User: The target is the EIIAB component of a mannose-specific phosphotransferase system from Bacilli, possibly just one domain of it. The binder is an 83-residue minibinder.

Target: MIGIVISGHGQFASGIYSSIQLIAGEQQEMKAVDFKEGMNVESLKSALNHAVEEVEQGDGVVIFTDIPGGTPFNQSVILSTEKNNIKVIAGTNLPAILDGVFSRNSGLEAFTSKVIESGQSGLQMYKTKEKQETDEENGI

Starting binder: SREERAAALTRILDLVGAMKFNPNPEAYRETARERIEEIARKFSPEEIRRAIEEARRALAKVKPEVVRGILRGQIRVLEAALQ

This is the structural model for those sequences.
Amino acid sequence: MIGIVISGHGQFASGIYSSIQLIAGEQQEMKAVDFKEGMNVESLKSALNHAVEEVEQGDGVVIFTDIPGGTPFNQSVILSTEKNNIKVIAGTNLPAILDGVFSRNSGLEAFTSKVIESGQSGLQMYKTKEKQETDEENGI
Amino acid sequence: SREERAAALTRILDLVGAMKFNPNPEAYRETARERIEEIARKFSPEEIRRAIEEARRALAKVKPEVVRGILRGQIRVLEAALQ
């Protein structure tokens, strides 16, 4: 089972975690690490390292972060060069992680490719079609 | 407190880091300019110099090139805010 860590600014990680618990139920080997106001970088790095150790089962760990180039991303990338079988994803949304929950028995490469695709396709603008199918549905 | 101000500066620099990944270089330049002005307004020269020294110490020991690039961009923004 692939381990999952979520990290981001404020309650990004715990907020997404709470949505996953609501939609998909309790998840094993999943941890949220919030980068809260006043937290220093070394405390975040320590919390990320601890979370990775807790969720690692031998199949790899994926760290989902909110924005690329932010402190959670930077520390996760550093950690991924210090340990084997860690992948770091940034620009995370709920569709990406939710798809990941249902794909945890995949190999690490297949898992990461799938969740990136799902995250990218999950960010959509509703478009009104001029053909008949959309006028009645108004909001689908 | 000194820790709270350092954390506030880190959050501003995380915006600069994020814009490095924007595919439009004009968006990065405009965001960098706005953040330089914000840092110069909100932080003392001593606070900015301290942040530069911390970033340079991190750059000396950090290995991943993507993170090194982010740190260099942050140093450039901080240096510009001193001027």

Where does it sit?

Advisor: The target site comprises a loop from Ile67 to Gly70, the helical stretch from Thr71 to Thr81, and nearby His9, Phe35 and Gly38. Binder helices 1 and 4 and a loop face it. Every structure and outcome here is computed, with no binding measured. Each design is compared with the parent, the best design so far.

User: What happens with D14N and V67N?

Advisor: The design ranks far lower. In the parent, binder Asp14 in helix 1 hydrogen-bonds to target His9 and Thr71, while binder Val67 in helix 4 lies against target Asn74, Val77 and Ile78. The edits remove a charge and make a hydrophobic contact polar. No reliable pose emerges, and either could be responsible.

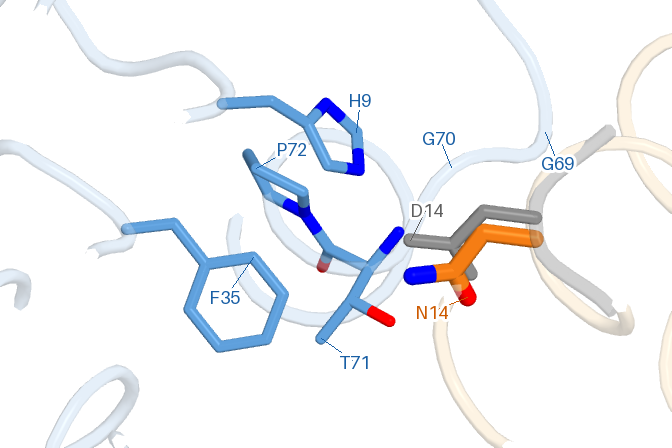
D14N laid onto the parent's pose near target His9 and Thr71, with the old side chain gray, the new one orange and target residues blue. Throughout, dashed lines are the polar contacts of just the one model drawn; the text follows the consensus of the predictions, so the two can differ.

User: And R11V with V62I?

Advisor: This pair ranks higher and becomes the parent. Binder Arg11 only grazes target Glu37, and valine there has no lasting contact. In the binder loop, Ile62 meets target Ile78 as valine does, perhaps more snugly with its extra carbon. Binder Ile70 loses target Phe73 and Asn74, so the contacts leave the gain unexplained.

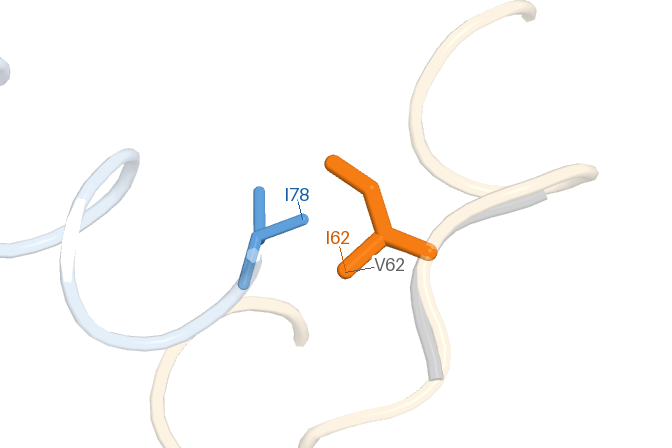
V62I beside target Ile78.

User: What about D14L?

Advisor: It is expected to reduce affinity sharply, and yields no dependable pose. Leucine cannot replace aspartate's hydrogen bonds to target His9 and Thr71, including the Thr71 backbone. That polar anchor probably helps position the binder.

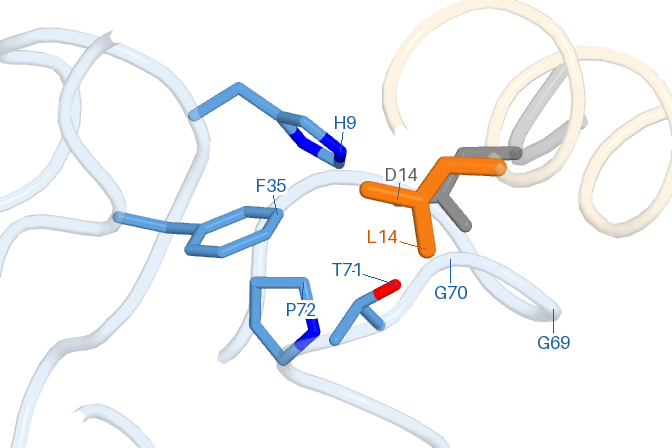
D14L laid onto the parent's pose near target His9 and Thr71.

User: How does I70R fare?

Advisor: It ranks much lower. Arginine in helix 4 still touches target Gly69, but binder Phe21 loses that glycine and binder Pro64 loses target Ile78. A long, charged side chain may unsettle the close fit against the target loop.

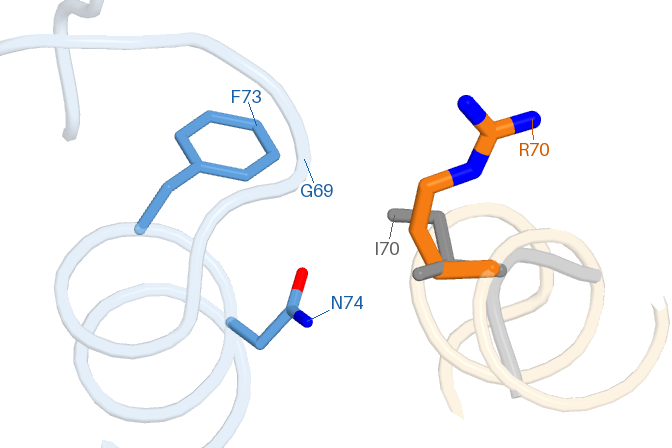
I70R with target Gly69, Phe73 and Asn74.

User: And V67Y?

Advisor: The design is predicted to bind far more weakly. Tyrosine keeps valine's contacts with target Asn74 and Ile78 but loses Val77. The ring is probably too bulky for this spot on the target helix.

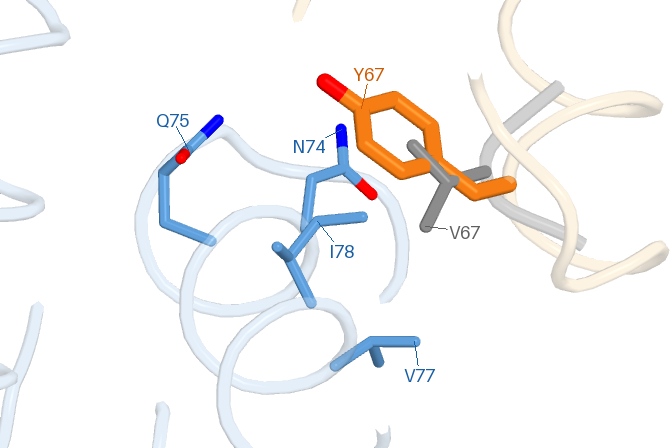
V67Y with target Asn74, Val77 and Ile78.

User: What do A7M, D14L and V67T do together?

Advisor: They rank far lower, with no credible pose. Methionine replaces a small helix 1 residue against target Gly38, and threonine adds a hydroxyl at the hydrophobic patch. D14L causes a large drop alone, so this says little about the other two.

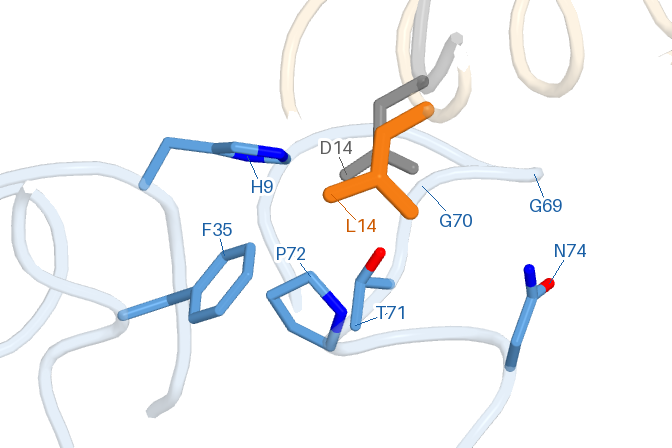
D14L laid onto the parent's pose near target His9, Gly70 and Thr71.

User: What about A18M?

Advisor: It is expected to enhance affinity, and is carried forward. Like alanine, methionine in helix 1 contacts target Ile67, and binder Phe21 now also reaches target Phe73. The longer nonpolar side chain plausibly fills space beside the target loop.

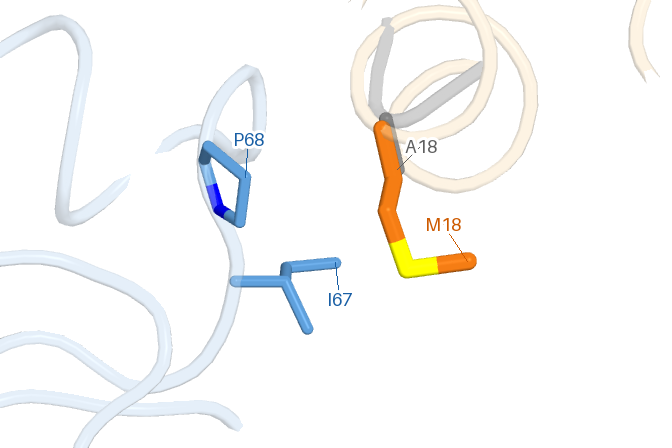
A18M with target Ile67 and Pro68.

User: And R76E?

Advisor: That design ranks far lower. Neither residue at this helix 4 position has a persistent target contact, so the interface offers no explanation. Reversing the charge might disturb interactions within the binder.

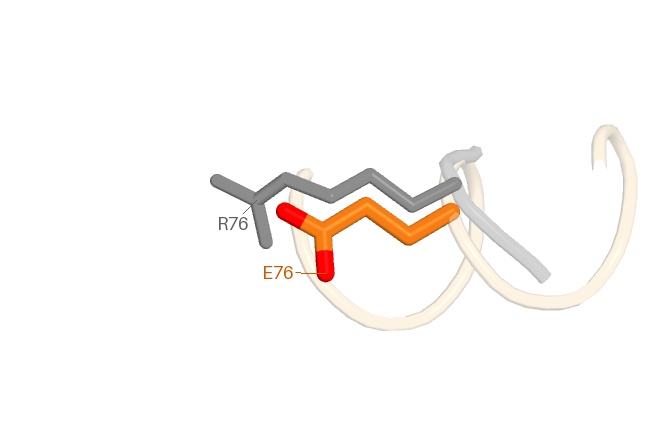
R76E, with no target residue close enough to draw.

User: How about D14S with M18W?

Advisor: Much weaker binding is predicted. Serine keeps the hydrogen bonds to target His9 and Thr71 but loses aspartate's packing against Gly70 and Thr71. Tryptophan touches target Pro68 instead of Ile67. Either change could cost, and those hydrogen bonds are evidently not enough here.

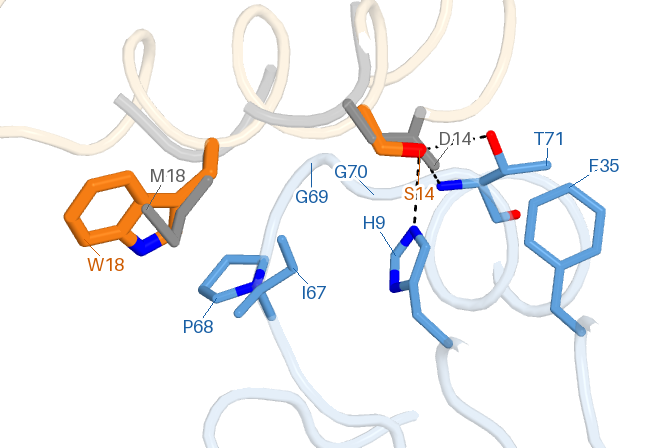
D14S and M18W with target His9, Ile67, Pro68 and Thr71.

User: What of G17Q, M18Y and I62E?

Advisor: The combination ranks lower. Gln17 rests on target Gly69, which glycine only skims, and Tyr18 adds target Pro68 to Ile67. Glu62 still meets target Ile78, though a charge there seems a poor match. Target Phe73 also trades binder Phe21 for Ile70. No single edit can be blamed.

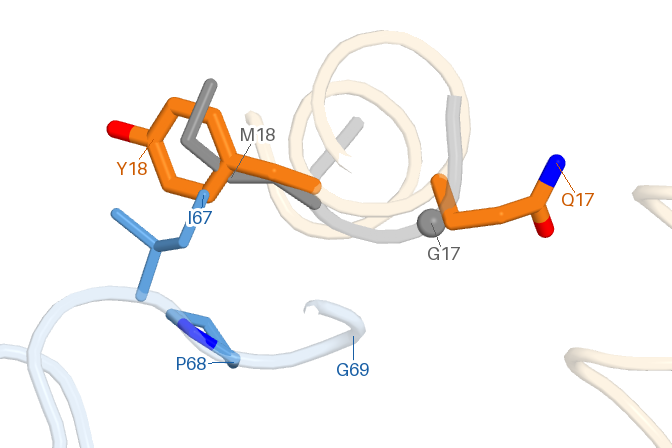
M18Y and G17Q with target Ile67, Pro68 and Gly69.

User: And A58E?

Advisor: It is expected to reduce affinity. This helix 3 position makes no stable target contact as alanine or glutamate, so the contacts give no reason.

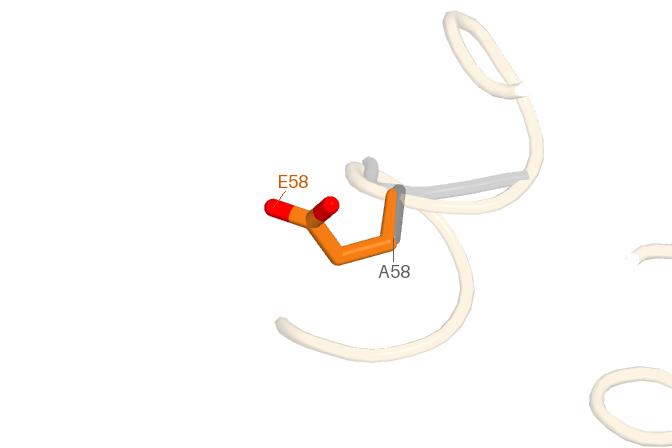
A58E, with no target residue near enough to show.

User: What about M18Y, M19A and A58E together?

Advisor: This design ranks higher, and all three edits pass into the parent. Tyr18 covers target Ile67 and Pro68, where methionine meets only Ile67. Binder positions 19 and 58 have no regular target contact before or after. An aromatic ring against proline is a plausible gain, but M18Y is not isolated. A58E ranks lower alone, so it may be a passenger or depend on its companions.

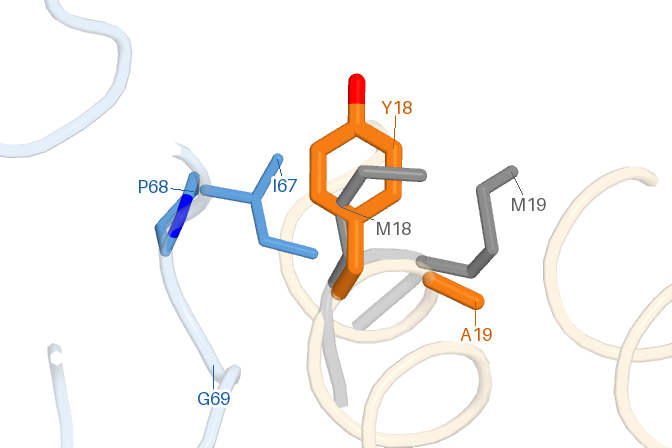
M18Y and M19A with target Ile67, Pro68 and Gly69.

User: How do A7N, Y18F and I62F fare?

Advisor: They are predicted to bind more weakly. Where alanine simply touches target Gly38, Asn7 hydrogen-bonds to the backbone of target Lys36, Gly38 and Met39. Phe18 keeps both of tyrosine's contacts. However, Phe62 loses target Ile78, and binder Ile70 loses target Asn74. Lost packing may outweigh the new bonds.

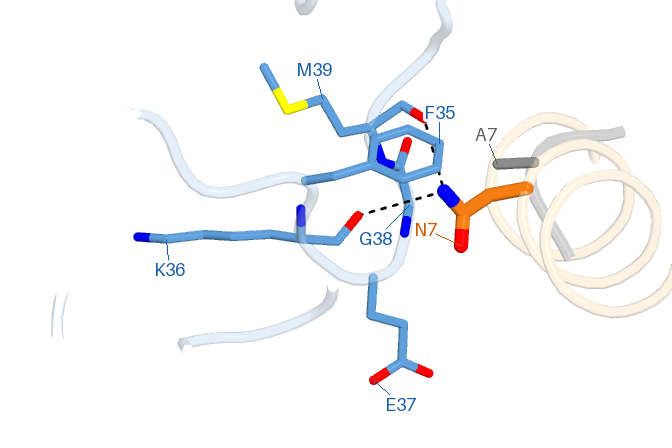
A7N with target Lys36, Glu37, Gly38 and Met39.

User: And F21W, I62L and V67T?

Advisor: The design falls far below the parent. Trp21 in helix 1 retains target Pro68, Gly69 and Phe73, and Leu62 retains target Ile78. Binder Thr67 and Pro64 both lose Ile78, however. Thinner hydrophobic cover there is a possible cause, though the edits cannot be separated.

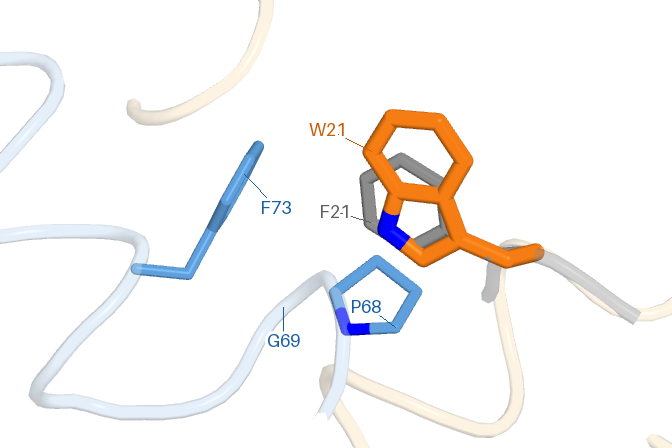
F21W with target Pro68, Gly69 and Phe73.

User: What about D14G, Y18W and F21L?

Advisor: A large loss of affinity is expected, and no trustworthy pose appears. Glycine removes the side chain bonding to target His9 and Thr71 and can destabilize a helix. Both rings lying on the target loop change too.

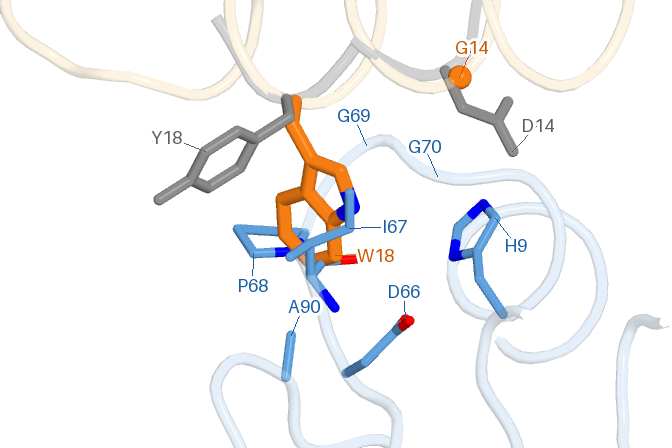
D14G and Y18W laid onto the parent's pose near target His9, Ile67 and Pro68.

User: And D14T, Y18F and F21M?

Advisor: These rank far lower, with the pose uncertain. Threonine lacks aspartate's charge for the target His9 and Thr71 site, position 18 loses its hydroxyl, and methionine replaces the ring facing target Phe73. Their separate costs are unknown.

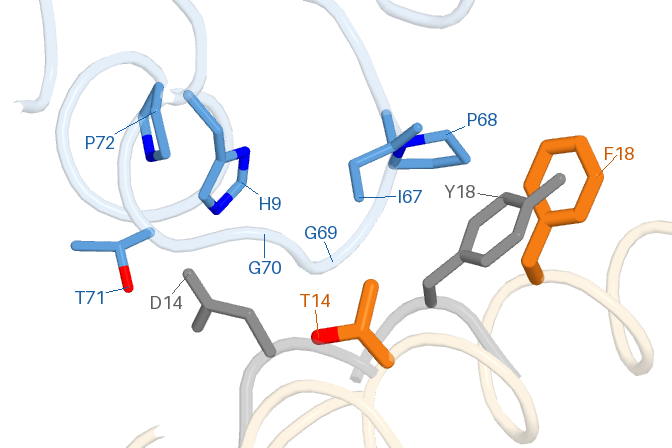
D14T and Y18F with target His9, Ile67, Pro68 and Thr71.

User: What happens with F21M and P64R?

Advisor: Weaker binding is predicted. Met21 keeps target Pro68 and Phe73 but loses Gly69. In the binder loop, Arg64 keeps target Val77 and Thr81 but loses Ile78, as does binder Val67. The flexible replacements may fit less closely than the two rings.

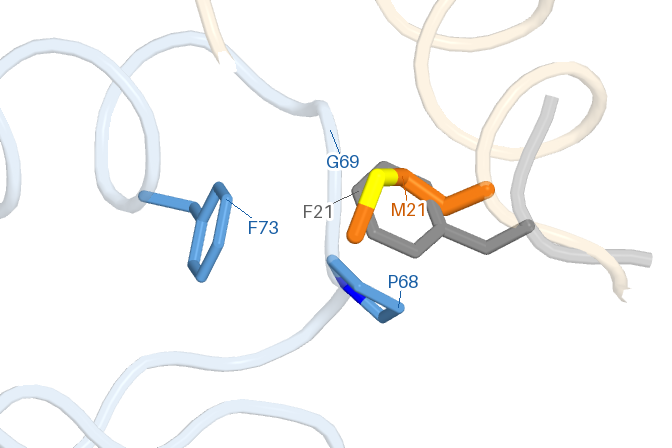
F21M with target Pro68, Gly69 and Phe73.

User: How about D14T with V67S?

Advisor: It ranks much lower and has no convincing pose. Threonine replaces the aspartate bonded to target His9 and Thr71, and serine offers little nonpolar surface to target Val77 and Ile78. Both regions probably suffer.

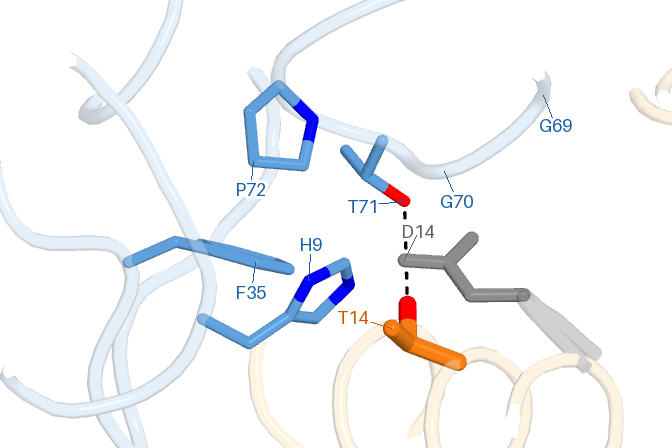
D14T near target His9, Gly70 and Thr71.

User: And V11Q with G17L?

Advisor: The pair is expected to reduce affinity greatly. Gln11 settles against target Phe35, which valine just brushes, while Leu17 only grazes target Gly69. Binder Phe21 loses target Phe73, and binder Pro64 loses target Ile78. Added bulk on helix 1 may shift the binder.

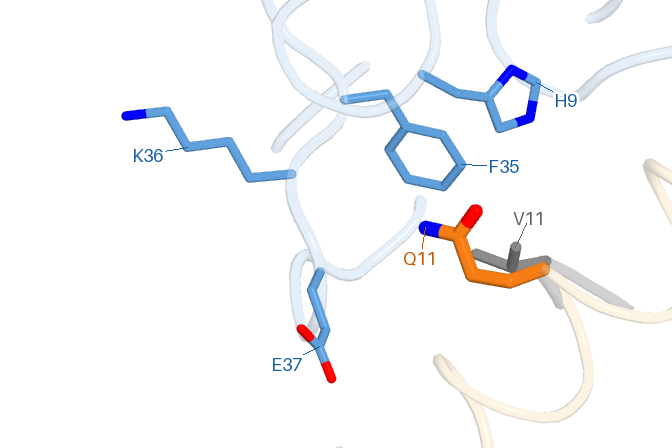
V11Q with target His9, Phe35, Lys36 and Glu37.

User: Which design is best overall?

Advisor: The one carrying R11V, A18Y, M19A, A58E and V62I relative to the start. It ranks far higher than the starting binder, and its interface is predicted with confidence.

Final binder: SREERAAALTVILDLVGYAKFNPNPEAYRETARERIEEIARKFSPEEIRRAIEEARRELAKIKPEVVRGILRGQIRVLEAALQ

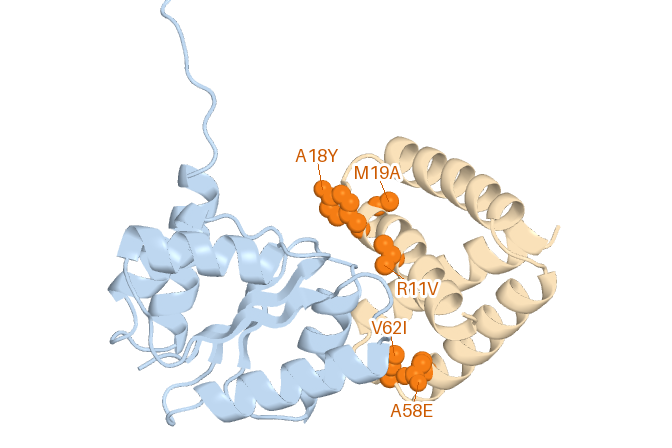
The final complex, with the target pale blue, the binder pale orange and side chains that differ from the start as orange spheres.

User: What does this target want from a binder?

Advisor: The predictions favor aspartate at binder position 14, hydrogen-bonded to target His9 and Thr71. Every design replacing it ranks far lower, though only leucine is tried alone. Over the target's Ile67 to Gly69 loop, they favor a sizeable, mostly nonpolar residue at 18, tyrosine in the best design, with Phe21 reaching target Phe73 and Ile70 against target Gly69. Along the target helix, they favor compact hydrophobic residues, binder Ile62, Pro64 and Val67, clustered around target Ile78.

They disfavor a bulky ring at binder position 67, arginine at 70 and glutamate at 76, although that last position lies outside the interface. Less certainly, since the edits come in groups, they argue against polar residues at 62, 64 or 67 and against enlarging binder Gly17.